# Side-chain replacements in a minibinder against an Alicyclobacillus cytoskeletal protein

The target was the polymer-forming cytoskeletal protein from Alicyclobacillus.

Target sequence: MGDGAKPKLTVMGQSTAAGGDFGRVRIMGQAVVKGPLTCERLRVMGELEARADVSAEAATIMGQASCRGDVTAAKLQVMGALECDGHLSAGVFKTAGEVVVRGNCGADRALIRGALTVEGLFSADEARFRLHGPCRVREMGMGRLTVELPRYLWKSSMRRHGTLEADVIEADEVHLVHTRARVVRAQVVRLGPGCEIERVEYGQSYEAHPDAKVGRVIDAGRPE

Starting binder sequence: MEVIVELEGEMILNIFGYIDEDGKKRYDIYFRKEELEPDDPDTEKEYVESLEEIIEYLEKLKKELPEEHAEVIQDVIEEFKKILEE

All structures and binding effects were computed rather than measured, and may be mistaken.

## D75H

Per the model, D75H probably impaired recognition of the target severely. In the binder's second helix, D75 had formed a salt bridge with target R113 and a hydrogen bond with target Q77. The candidate could not be placed reliably, perhaps because the bulkier, mostly neutral histidine could not pair with arginine as aspartate had. The starting design remained the incumbent.

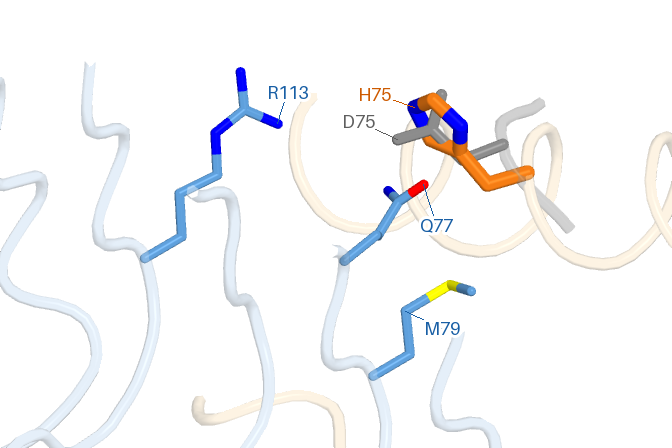
D75H is shown with the old side chain in gray, the new one in orange, and target Q77, M79 and R113 in blue. Dashes in these pictures mark polar contacts in a single prediction; some don't hold up in repeat predictions, and the text doesn't count them.

## E68R

E68R pushed predicted binding sharply downward and was set aside. Binder E68, also in the second helix, had hydrogen-bonded to target H132 and the backbone of target R151. No dependable binding arrangement emerged with arginine, whose length and positive charge presumably suited the neighborhood of R151 poorly.

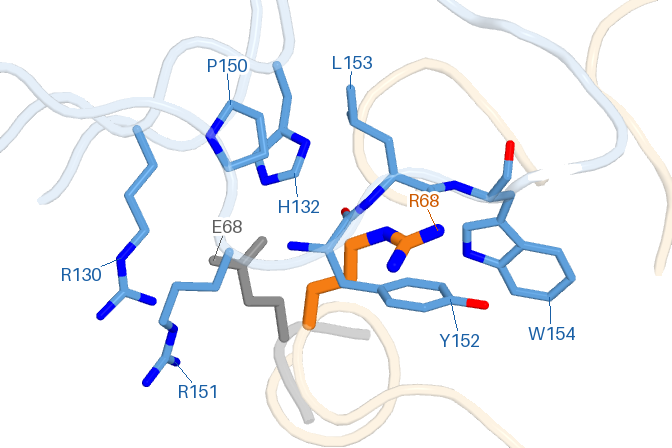
E68R is overlaid on the incumbent's pose, beside target R130, H132 and R151.

## E10D

Modelling E10D suggested essentially unchanged binding, so the incumbent stayed. Binder loop residue E10 had hydrogen-bonded to target S157, whereas the shorter aspartate found no lasting partner. That bond apparently contributed little.

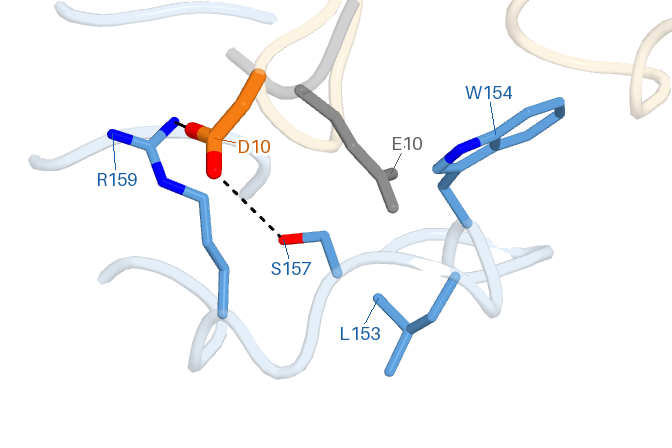
E10D appears with target W154, S157 and R159.

## E71K

With E71K, the modelled complex seemed far more loosely bound, and the replacement was dropped. From the second helix, binder E71 had formed salt bridges with target R130 and R151. Lysine probably turned that attraction into repulsion, and the binder's position became uncertain.

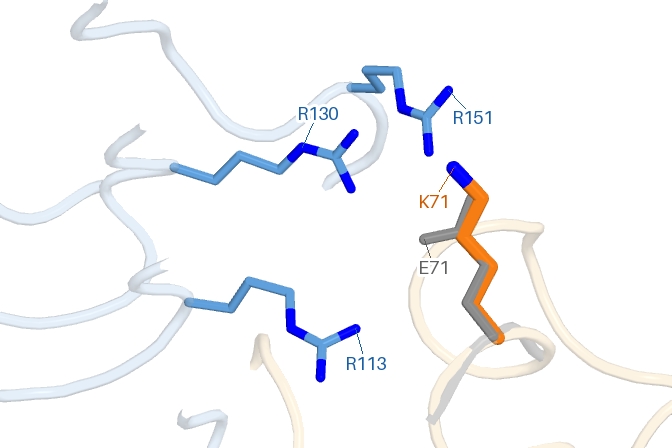
E71K is overlaid on the incumbent's pose, near target R113, R130 and R151.

## E34R

What E34R did was boost predicted binding, making this candidate the incumbent. The glutamate in this binder loop had made no persistent contact, but arginine formed a salt bridge with target E98. Elsewhere, binder E8 gained contacts with target R113 and H132, and binder D75 paired with target K94. A long, positive side chain near E98 plausibly helped, although those other adjustments may have contributed.

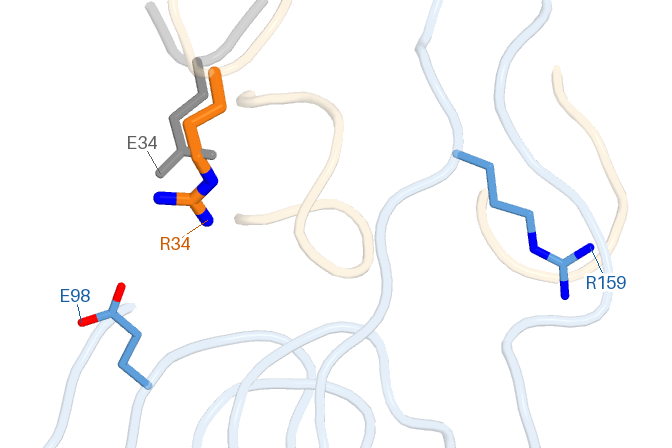
E34R is drawn with target E98 and R159.

## I83W

According to the model, I83W probably weakened recognition, and it was not kept. Near the end of the second helix, binder I83 had rested against target R26, R43 and M45. Tryptophan retained these neighbors and reached target M28, but more distant contacts disappeared, including binder V72 with target A96 and binder D75 with target K94. Accommodating the large ring may have disturbed the seating of the helix.

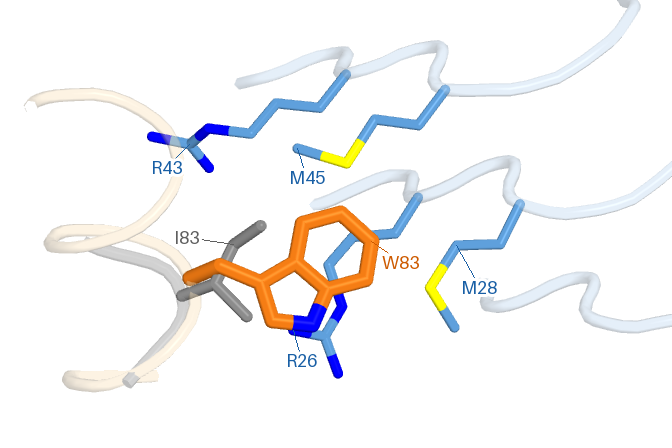
I83W is shown among target R26, M28, R43 and M45.

## E86M

E86M drove predicted binding steeply downward, leaving the incumbent in place. The binder's last residue, E86, had formed salt bridges with target R24, R26 and R43. Methionine offered this arginine cluster no side-chain charge, a likely reason why the candidate lacked a well-defined bound position.

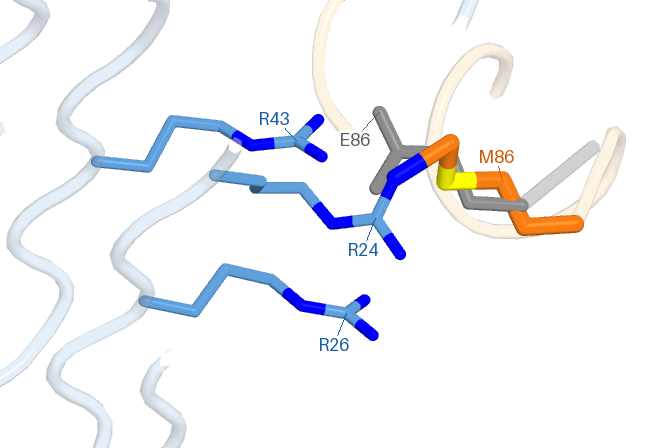
E86M appears beside target R24, R26 and R43.

## V5M/E10W

Evaluating V5M/E10W suggested poorer predicted binding, and neither replacement was carried forward. In the binder's first strand, V5 had lain against target M62 and M79. Methionine kept the M62 contact but made a backbone hydrogen bond with target M45 as the binder shifted. Binder M1 and E2 lost their backbone bonds to target M28, M45 and G46.

Meanwhile, binder W10 met target H132 and L153, whereas glutamate had only grazed target W154 and S157. The altered strand pairing was a plausible cause of the decline, but this candidate could not separate the two replacements.

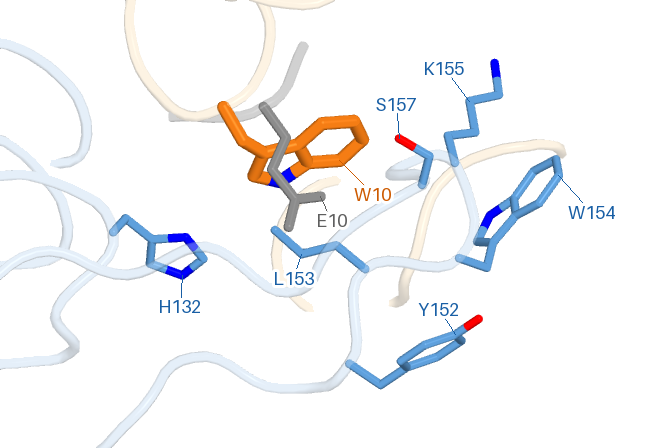
The E10W replacement of V5M/E10W is shown with target H132, L153, W154 and S157.

## E79I

With E79I, the computed complex seemed more loosely bound, so glutamate stayed. Binder E79, in the second helix, had formed a salt bridge with target R43 and a hydrogen bond with target T60. Isoleucine preserved the packing against target T60 and M62 but supplied neither polar interaction, and the binder's V72 and D75 also lost contacts. Nonpolar packing alone appeared insufficient here.

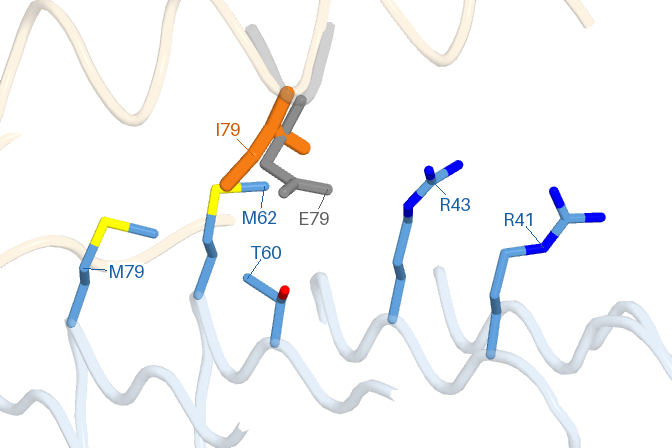
E79I is drawn with target R43, T60 and M62.

## E68D

The effect of E68D was to boost predicted binding, and it joined E34R in the incumbent. By this stage, binder E68 had been contacting only target R151. Aspartate kept that salt bridge, added one with target R130, and hydrogen-bonded to target H132 and the R151 backbone. Being one carbon shorter apparently placed the negative charge more favorably.

Elsewhere, binder D75 gained a salt bridge with target R113, while binder R34 lost its pairing with target E98 and binder E8 gave up its recently acquired contacts.

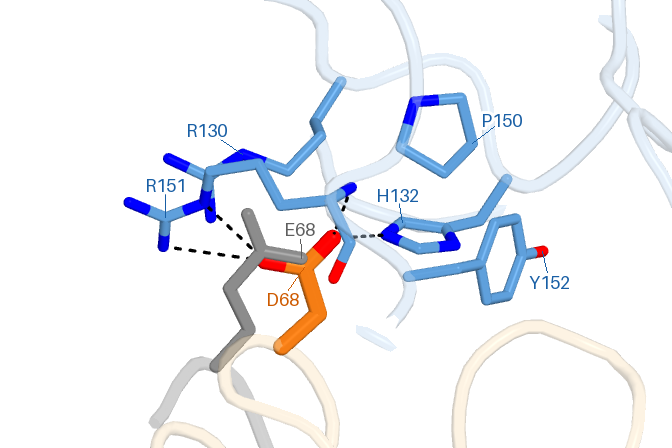
E68D is shown among target R130, H132 and R151.

## V72Q

Per the model, V72Q probably impaired recognition, and valine was retained. Both side chains touched target A96 from the binder's second helix, but with glutamine, nearby binder V76 lost contact with target M79. Despite contacts gained elsewhere, a longer, polar residue seemed ill suited to this small nonpolar patch.

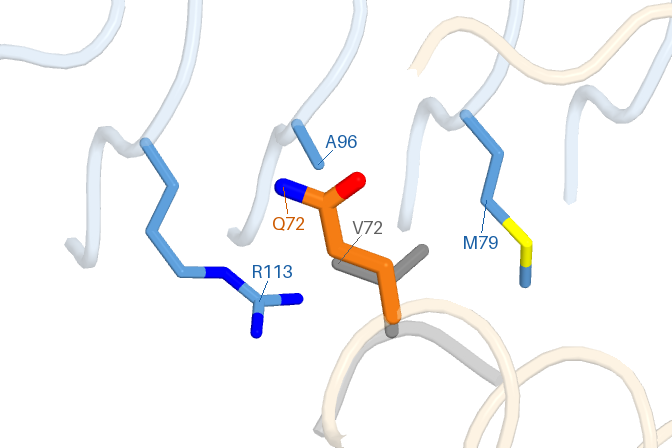
V72Q appears with target M79, A96 and R113.

## E10W

On its own, E10W moved predicted binding basically nowhere and was not adopted. Binder E10 had only brushed target Y152, while tryptophan lay against target M158 and R160 without evident benefit. This cast suspicion on V5M in the earlier pair, although the incumbent had changed in between.

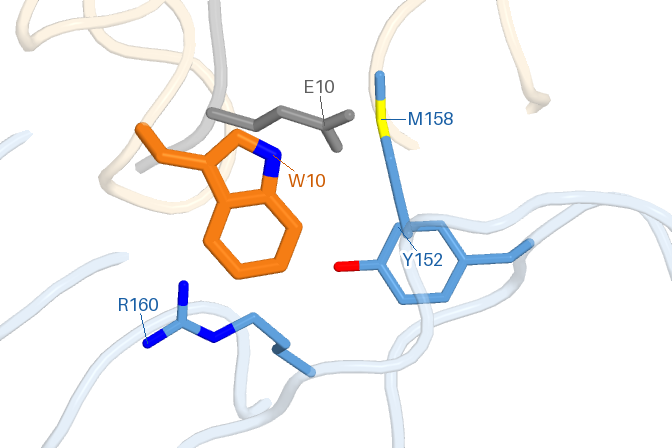
E10W is drawn with target Y152, M158 and R160.

## E6Y/E8P

Modelling E6Y/E8P suggested better binding, and both first-strand replacements entered the incumbent. Binder Y6 preserved the backbone hydrogen bond with target M79 and extended its packing from target G97 to G80 and E98. Binder P8 kept the contact with target H132 and added target Y152.

The salt bridge between binder R34 and target E98 also returned. Removing negative charge near E98 may have helped, as may the added packing, but neither replacement could be credited separately.

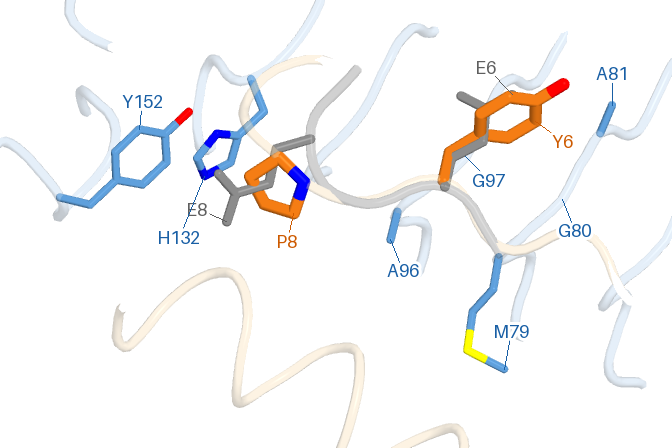
E6Y/E8P is shown with target M79, G80, G97, H132 and Y152.

## Y6V

With Y6V, the predicted complex seemed about as tightly bound, and tyrosine stayed. Valine maintained the backbone bond to target M79 and the contact with target G97, but no longer reached target G80 or E98. Binder E71 also lost a salt bridge with target R113. The aromatic ring therefore appeared dispensable.

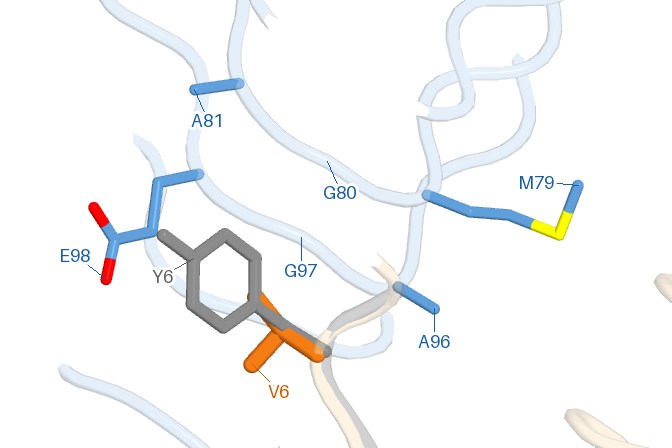
Y6V appears beside target M79, G80, G97 and E98.

## P66M

What P66M did, basically, was leave predicted binding as it was, so the incumbent stood. In the loop before the binder's second helix, proline had touched target W154, and methionine touched target Y152 instead. One aromatic neighbor seemed to serve as well as the other.

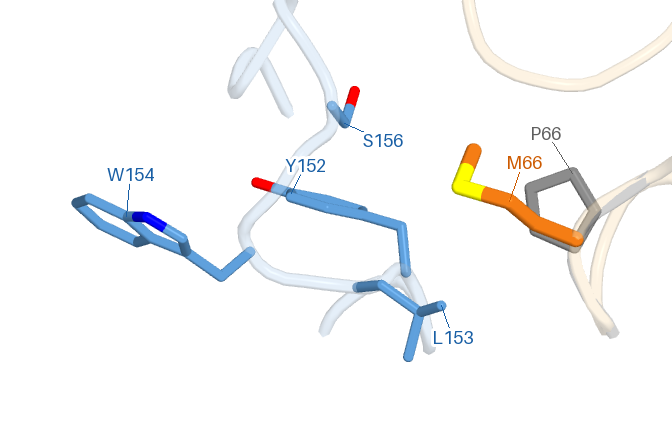
P66M is drawn with target Y152 and W154.

## D75Q

The model indicated that D75Q probably impaired recognition, and the candidate was set aside. Binder D75 had formed salt bridges with target K94 and R113. Glutamine still hydrogen-bonded to target Q77 and also did so with R113, but lost both ionic pairings. Together with D75H, this suggested that the negative charge itself mattered.

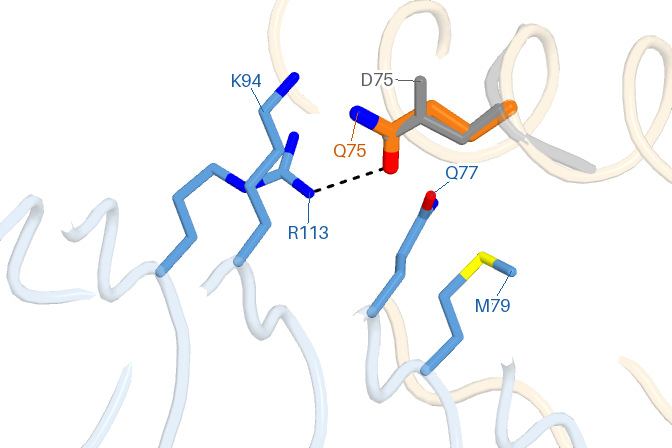
D75Q is shown with target Q77, K94 and R113.

## Y6L

Y6L pushed predicted binding neither up nor down appreciably, leaving the incumbent unchanged. Leucine kept the backbone bond with target M79 and the packing against target G97 and E98, losing only target G80. The similar results for tyrosine, valine and leucine implied that binder position 6 accepted uncharged side chains of quite different shapes.

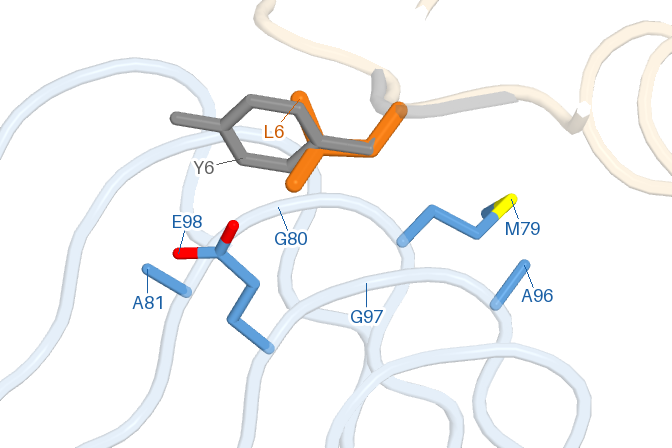
Y6L appears with target M79, G80, G97 and E98.

## M1V

The calculation for M1V suggested poorer binding, and methionine was kept. At the start of the binder's first strand, both residues formed a backbone hydrogen bond with target M28. Methionine had also reached target M45, whereas the shorter, branched valine leaned against M28 instead. Losing that reach may have accounted for the decline.

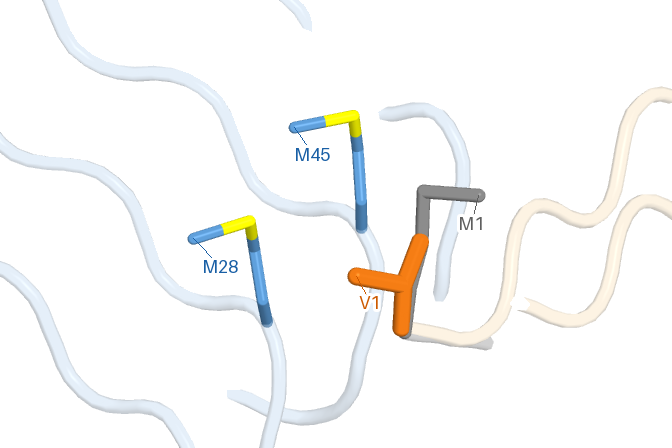
M1V is drawn with target M28 and M45.

## E6Y/E8P/E34R/E68D

The best design overall carried E6Y/E8P/E34R/E68D. It was predicted to bind far better than the starting design, and its interface was modelled with confidence.

Final binder sequence: MEVIVYLPGEMILNIFGYIDEDGKKRYDIYFRKRELEPDDPDTEKEYVESLEEIIEYLEKLKKELPEDHAEVIQDVIEEFKKILEE

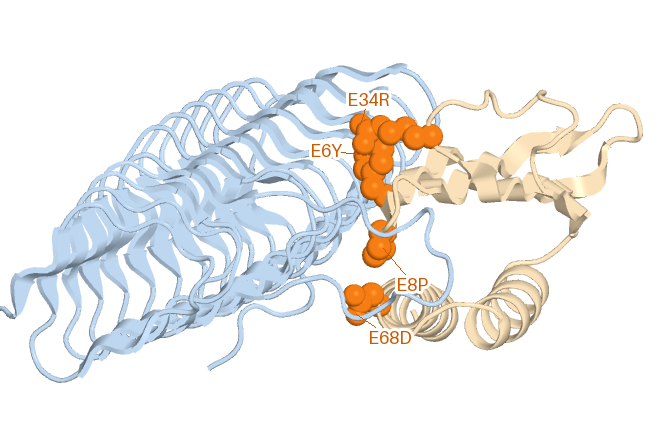
The whole final complex is shown with the target in pale blue, the binder in pale orange, and the E6Y/E8P/E34R/E68D side chains as orange spheres.

## What the predictions favored against this target

The modelled interface rested mainly on a strand and a helix. The binder's first strand made backbone hydrogen bonds with target M28, M45, G46, M62 and M79, while binder M1, V3 and V5 covered target methionines. The predictions favored methionine over valine at position 1 and, less certainly, valine over methionine at position 5. They also favored an uncharged residue at position 6 combined with proline at position 8.

The binder's second helix and tail presented negative charges to the target's basic residues. Binder D68 paired with target R151, binder E71 with target R113, R130 and R151, and binder D75 with target K94 and R113. Farther along, binder E79 met target R43, and binder E86 met target R26, R41 and R43. Aspartate was preferred to glutamate at position 68, and the aliphatic V72 and I83 suited the spaces between the acids. Positive charge was favored at binder position 34, within reach of target E98.

The predictions argued against neutralizing or reversing those acidic side chains, placing glutamine at binder position 72 or tryptophan at 83, and shifting the strand pairing. Binder loop positions 10 and 66 tolerated the single replacements tried, but new contacts there brought no predicted advantage.